Substitutions in a minibinder against a fungal RNase III

The target was an RNase III sequence from Eurotiales, possibly a single domain of the protein; enzymes of this family cleave double-stranded RNA. The site comprised two mainly helical segments and their adjoining loops, where glycines, alanine and hydrophobic residues lay among charged and amide side chains.

Target sequence: MTITSTLEDGRIQAVEGIIGYRFVDETLLREALQAAGYSYPIDGNKNLALVGDAALRLVLVSDGYKRHVFKGREEISERGMINNVLSATGSNANLAQVGFQNGLDRFIYTNPSQAGVVSKGVMATTIEAILGAVYMDSNSDIRIVREVAAVLGLSWPDLPN

Starting sequence of the 69-residue binder: MSEEQKRFLRQFRRGVEFWRRVIRENRGSPKLEAVRAEFETFVEFFLEAFPELPEEEMQAVLDELAALD

In silico complex, binder last:
């Protein structure tokens, strides 16, 4: 049996190399790279982005819990410190910055009328969709999502204190 | 090189390291030739997607990492 999908779309192999994960079901990554409005269905990668948003939040919350980042006796709520990291690391602005810094804009399928321009919103959604695709392809293995998030630059700072 | 070019070259290096690891993990496997083709596809597509990266710099990364085998 020939490996037609991998030989016909080098975009998949490039993104796999950038994020450090080789998909079992490459159609998940192909879907994650489709911005809304690119083709039919019009929503593109937004459903995978919902999965990825949830997975990234779980990575960040659970890592915060494990790291015991709230050590001072004046700490009012450990949830407050975790929420600060969620706001900073998981923000759309940071997600977009991470995506552009990793060069991922070159691999997103966009509407041809956009002339290849990738907005911050499209990039942020695509980062979440990639994480969502990894989550689905890894059979819901959050440890693998954590690794991919770290490769992209989306991890708990190890020095909050 | 610009800071952008340096960043993209770093991403290329990461991808080469990844694909070479996948190849090593598939030594002796019937999948080896398929994984090698995927690596070549990665290199070819990355070269086309980032025309601002000097080909000599990309080749140097390939040569450096191949020498570590």
């Amino acid at each position: 049996m020939t490996i037609t999908s991998t030989l016909e779309d080098g975009r998949i192999q490039a993104v796999e190399g950038i994020i450090g994960y080789r998909f079992v079901d490459e159609t998940l990554l192909r879907e994650a790279l489709q911005a809304a409005g690119y083709s039919y269905p019009i929503d593109g990668n937004k459903n995978l982005a919902l999965v990825g948003d949830a997975a990234l939040r779980l990575v960040l919350v659970s890592d915060g819990y494990k790291r015991h980042v709230f050590k001072g006796r004046e700490e009012i709520s450990e949830r407050g410190m975790i929420n600060n990291v969620l706001s900073a690391t998981g923000s759309n602005a940071n997600l977009a910055q991470v995506g552009f810094q990793n060069g991922l804009d070159r691999f997103i399928y966009t509407n041809p009328s956009q002339a290849g321009v990738v907005s911050k919103g499209v990039m942020a959604t695509t980062i979440e969709a990639i994480l969502g695709a990894v989550y689905m392809d890894s059979n819901s293995d959050i440890r693998i999502v954590r690794e991919v998030a770290a490769v992209l630059g989306l991890s708990w700072p190890d020095l909050p204190n | 090189m610009s800071e952008e070019q340096k960043r993209f070259l770093r991403q290329f290096r990461r991808g080469v390291e990844f694909w070479r690891r996948v190849i090593r993990e598939n030594r002796g496997s019937p999948k080896l030739e398929a994984v090698r083709a995927e690596f070549e596809t990665f290199v070819e597509f990355f070269l086309e997607a980032f025309p601002e990266l000097p080909e000599e710099e990309m080749q140097a990364v390939l040569d450096e990492l191949a020498a570590l085998d």

All structures and binding effects described here came from computation rather than measurement.

In the starting model, the binder presented its first two helices and the following loop to the target. Binder F18, W19, E38 and F42 faced the target stretch from Q13 to R22, and binder F45 lay near target G10, R11 and F107. Binder R7, Q11 and R14 reached the region around target Q101 and N102, while binder E4, F8, A49, F50 and E52 surrounded target R106. Each mutant was made from, and compared with, the best design so far, termed the reference.

1. The mutant with F to P at position 18 showed far poorer predicted binding than the starting design. In helix 1, F18 had rested against target E16, G17, G20, Y21 and R22, where a helix gives way to a loop. The mutant could not be placed reliably on the target. Proline removed the aromatic ring and, lacking a backbone amide hydrogen, may also have distorted the helix.

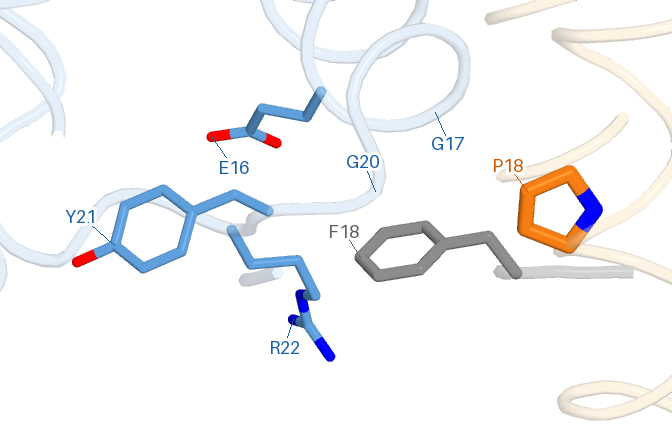
F to P at position 18, with the old side chain in gray, the new one in orange, and target E16, G17, G20, Y21 and R22 in blue. Each close-up shows one of several predicted models, with close polar atoms joined by dashes; the discussion ignores those that don't recur across predictions.

2. Within the binder, F to I at position 18 greatly decreased the predicted affinity. Again, no dependable bound arrangement emerged. Isoleucine is hydrophobic and fits a helix far better than proline, which suggested that the patch around target G17 and G20 called for the reach and flat face of a ring.

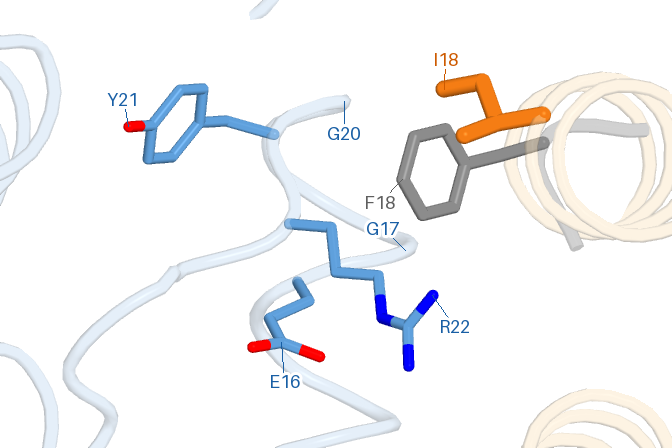
F to I at position 18, with target E16, G17, G20, Y21 and R22.

3. With F to L at position 42, the binder was predicted to grip the target about as tightly as the reference. Leucine preserved the contacts of this helix 2 position with target Q13 and A14, so a smaller hydrophobic group appeared sufficient. Among the shifts elsewhere, binder R7 gained a salt bridge to target D105 and binder E4 lost its bridge to target R106. The substitution was not kept.

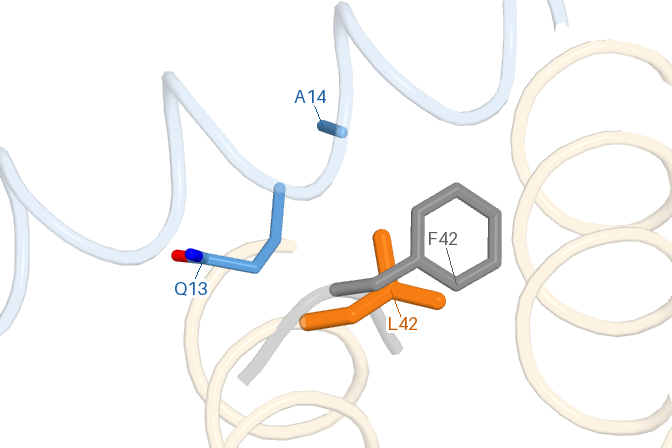
F to L at position 42, beside target Q13 and A14.

4. The mutant with W to N at position 19 showed poorer predicted binding. From helix 1, tryptophan had lain against target Q13, E16 and R22 and hydrogen-bonded to the Q13 backbone. Asparagine, probably too short to span the gap, made no lasting contact. The neighbouring binder F18 also lost touch with target G17, and binder R14 lost its hydrogen bond to the backbone of target I18.

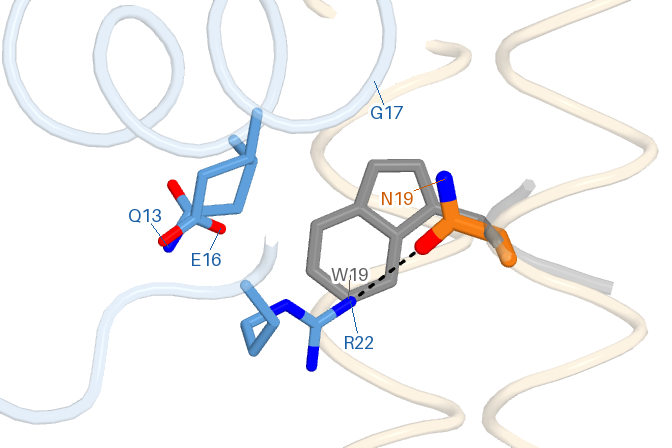
W to N at position 19, with target Q13, E16, G17 and R22.

5. Within the binder, E to Y at position 52 left the computed affinity essentially unaltered. This loop residue exchanged a salt bridge with target R106 for a hydrogen bond to the same arginine, suggesting that a neutral polar group could serve here. Binder Q11 also shifted, gaining hydrogen bonds to the backbone of target N102 and G103. The reference retained glutamate.

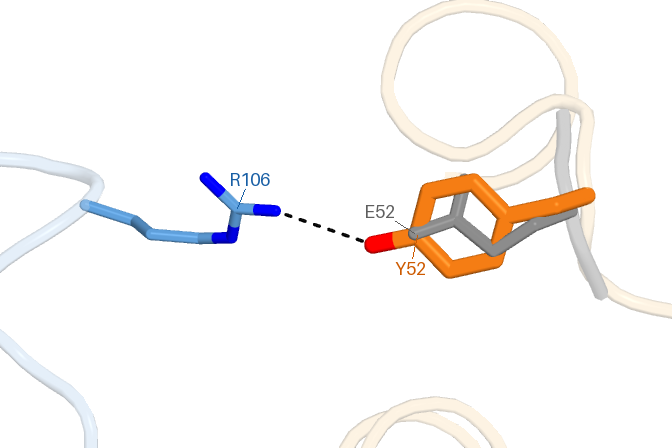
E to Y at position 52 beside target R106, with the old binder overlaid on the new pose.

6. With E to V at position 52, the binder was expected to grip the target less tightly. The salt bridge to target R106 disappeared with no contact in its place, and binder E38 came near the like-charged target E16. The lost bridge may not have been the cause, since a nonpolar, beta-branched residue could also have suited the loop poorly. The starting design remained the reference.

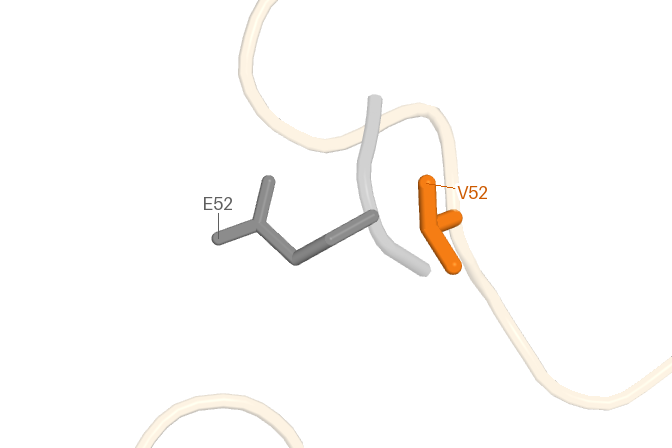
E to V at position 52, with the old binder overlaid on the new pose and no target residue near enough to be drawn.

7. The mutant with A to K at position 34 showed better predicted binding and became the reference. Alanine at this helix 2 position had made no consistent contact with the target, whereas lysine lay close to target R22. Two nearby positive charges would ordinarily repel, so the contacts did not explain the gain.

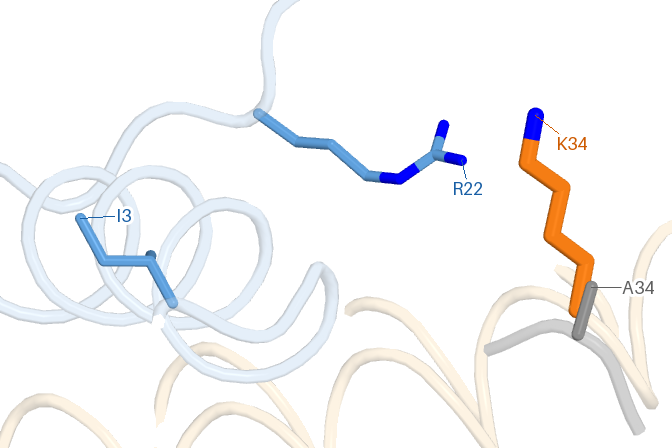
A to K at position 34, with target I3 and R22.

8. Within the binder, E to D at position 38 did not appreciably alter the predicted affinity. The shorter acid, also in helix 2, still touched target Q13 and paired with target R22, and it no longer sat near the negative charge of target E26. Relief of that apparent repulsion brought no clear benefit, and glutamate was retained.

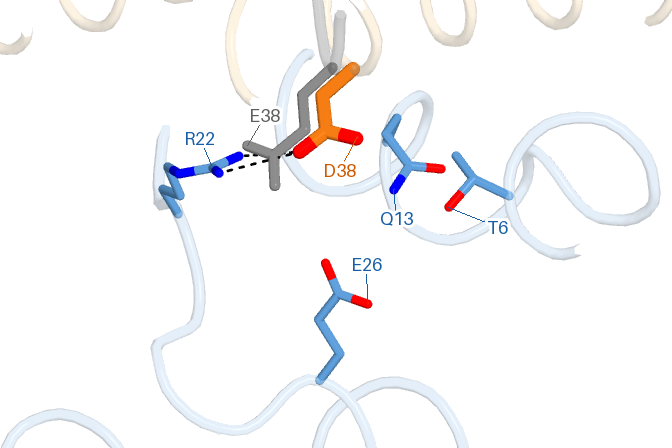
E to D at position 38, with target T6, Q13, R22 and E26.

9. With F to W at position 45, the binder was modelled to grip the target more tightly, and the substitution was carried forward. In the reference, this helix 2 phenylalanine had touched target L7, G10, R11, A14 and F107; tryptophan kept only G10 and R11. Binder Q11 gained a hydrogen bond to the backbone of target N102, while binder R14 lost those to target N102 and the V151 backbone. The indole may have fitted well over the exposed backbone at target G10, but the contacts gave no clear explanation.

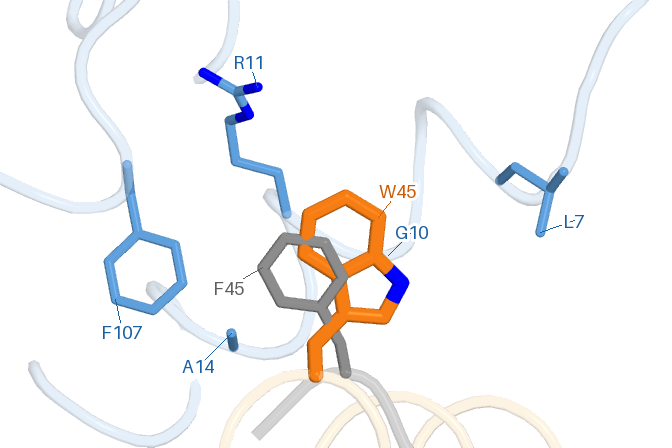
F to W at position 45, with target L7, G10, R11, A14 and F107.

10. The mutant with Q to V at position 11 showed better computed binding and replaced the reference. Glutamine in helix 1 had hydrogen-bonded to the side chain and backbone of target N102. Valine instead settled against target I18, and binder R14 recovered its hydrogen bond to N102. The gain plausibly came from adding a hydrophobic contact while still giving the target asparagine a polar partner.

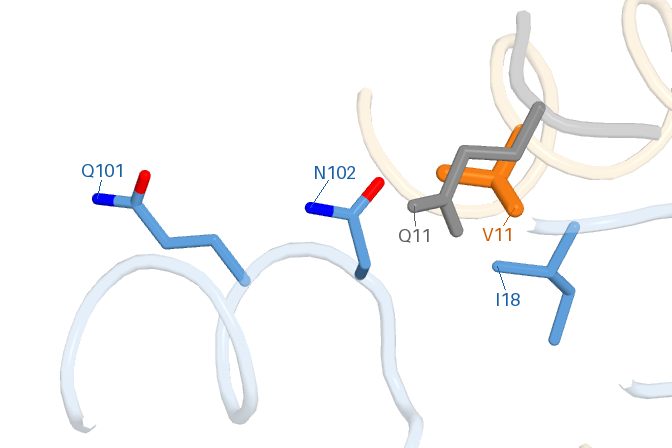
Q to V at position 11, with target I18, Q101 and N102.

11. Within the binder, F to E at position 18 decreased the predicted affinity. Of the target patch that the ring had covered, glutamate reached only G20. Binder W19 also lost contact with target E16, although binder V22 now met target R22. A flexible, charged side chain was probably a poor cover for this glycine-rich surface, and F18 was retained.

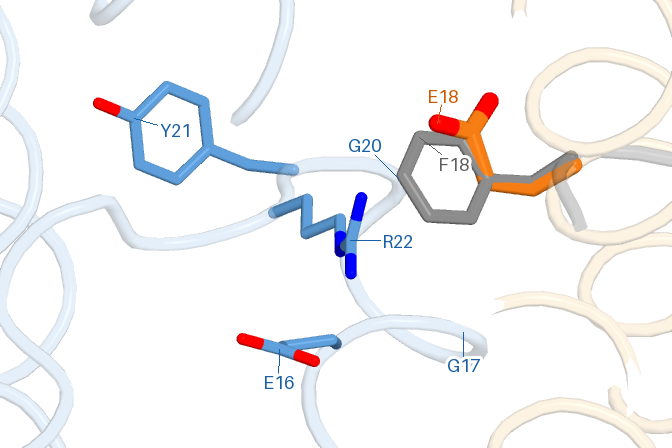
F to E at position 18, with target E16, G17, G20, Y21 and R22.

12. With W to S at position 45, the binder was predicted to hold the target about as tightly as before. Serine lost contact with target R11 but stayed against target G10 and formed a hydrogen bond to its backbone. That bond may have offset the loss of the ring, implying that bulk was not essential here. The reference was unchanged.

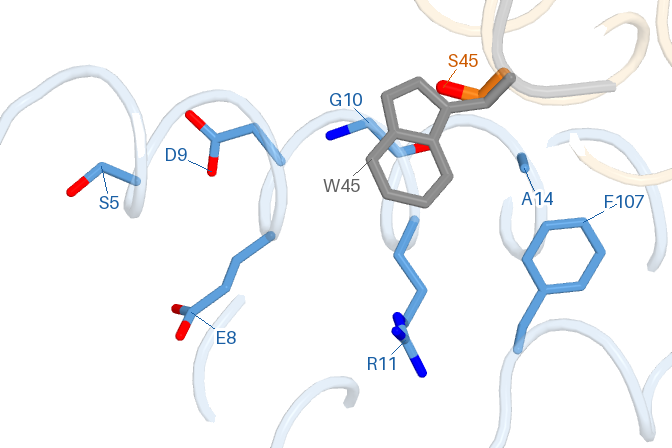
W to S at position 45, with target S5, E8, D9, G10, R11, A14 and F107.

13. The mutant with W to Y at position 45 showed essentially unchanged predicted binding. Tyrosine kept the contacts with target G10 and R11 and extended to target L7 and F107, while binder E4 formed a salt bridge with target R106. The wider footprint brought no evident advantage, and tryptophan stayed in the reference.

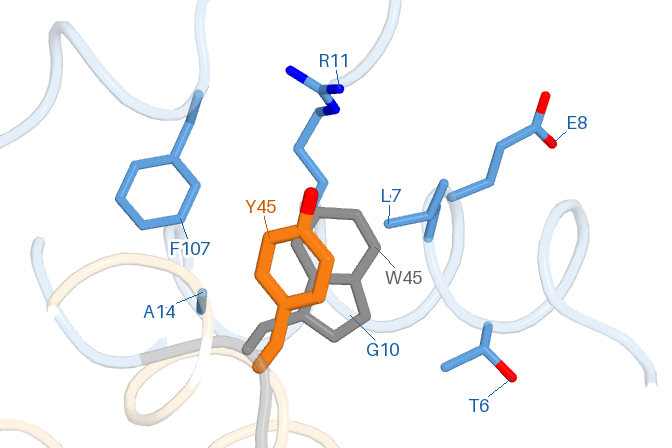
W to Y at position 45, with target residues including L7, G10, R11 and F107.

14. Within the binder, E to D at position 52 made little difference to the modelled affinity and was not adopted. Aspartate lost the salt bridge to target R106 and found no other stable partner, although binder A49 now leaned against that arginine. The bridge therefore seemed dispensable, and the earlier result with valine more likely reflected its shape or nonpolar character.

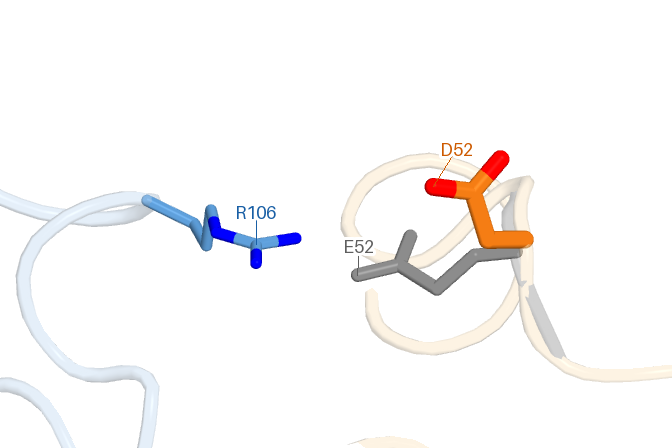
E to D at position 52, near target R106.

15. With F to E at position 50, the binder was predicted to grip the target far less tightly. This loop phenylalanine had nestled against target G103, R106 and F107, whereas glutamate offered only a salt bridge to R106. Binder F8 lost target G103, binder A49 lost target F107, and binder W45 shifted from target R11 toward A14, R106 and F107. A charge pair apparently could not replace the nonpolar contact of the ring, and F50 was retained.

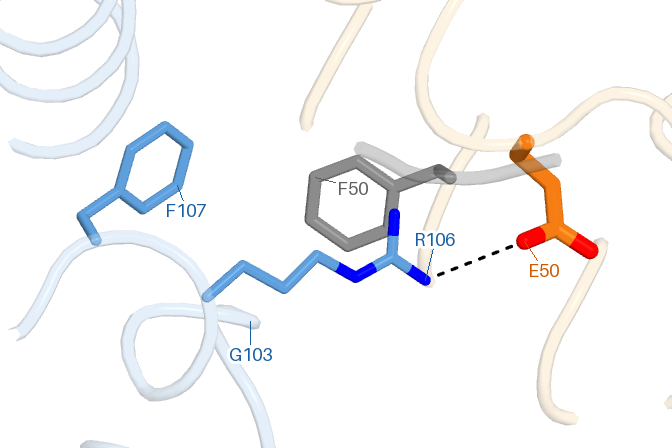
F to E at position 50, with target G103, R106 and F107.

16. The mutant with E to D at position 38, now made in a reference carrying V11 and W45 as well as K34, again showed about the same predicted binding. Aspartate kept the contact with target Q13 and the salt bridge to target R22 while avoiding target E26, and binder A49 gained a contact with target R106. Either acid seemed long enough to reach R22, and the substitution was not kept.

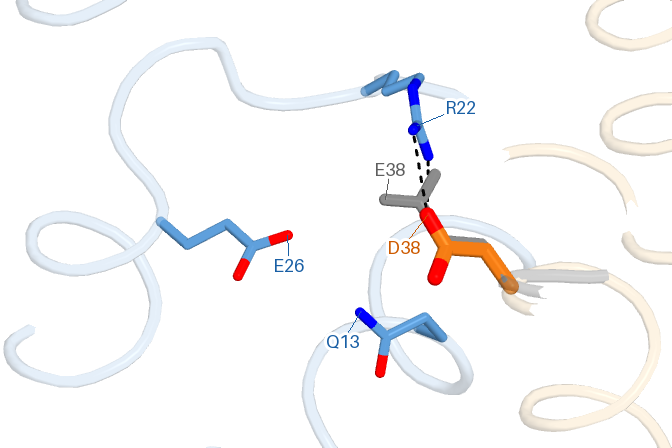
E to D at position 38, with target Q13, R22 and E26.

17. Within the binder, F to V at position 42 left the expected affinity about the same and was not adopted. Valine still met target Q13 and A14 but no longer reached target G17. Among other adjustments, binder F46 gained contact with target A14 and binder W45 with target F107, while binder W19 lost target E16 and binder T41 lost target G10. Neighbouring residues may thus have compensated for the smaller side chain.

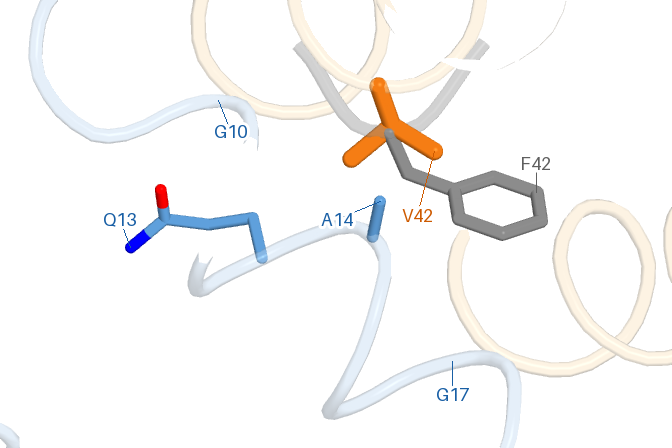
F to V at position 42, with target G10, Q13, A14 and G17.

The best design overall was mutant 10, which combined Q to V at position 11, A to K at position 34 and F to W at position 45. Its predicted binding was far better than that of the starting design, and its interface was modelled with confidence.

Final sequence: MSEEQKRFLRVFRRGVEFWRRVIRENRGSPKLEKVRAEFETFVEWFLEAFPELPEEEMQAVLDELAALD

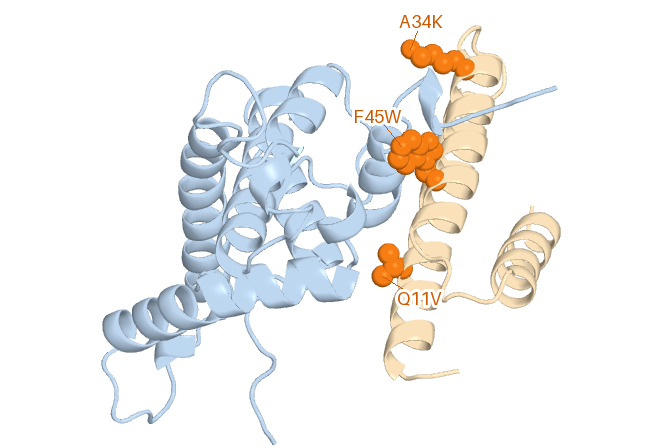
The final complex, with the target in pale blue, the binder in pale orange and the side chains that differ from the start as orange spheres.

Taken together, the predictions favored a binder anchored by aromatic side chains: F18 over the target surface around G17 and G20, W19 against target Q13, E16 and R22, and F50 against target G103, R106 and F107. They disfavored proline, isoleucine or glutamate at position 18, asparagine at 19, and glutamate at 50, even though the last formed a salt bridge. At position 11 they preferred a small hydrophobic residue facing target I18, with binder R14 supplying the hydrogen bond to target N102. Lysine was favored over alanine at 34, for reasons that remained unclear.

Other binder positions allowed more choice in the models. Tryptophan was preferred to phenylalanine at 45, over target G10, and tyrosine or serine did about as well as tryptophan. Position 42 accepted large or small hydrophobic side chains, and position 38 accepted either acid opposite target R22. At position 52, the predictions tolerated glutamate, aspartate or tyrosine, with or without a bond to target R106, but disfavored valine.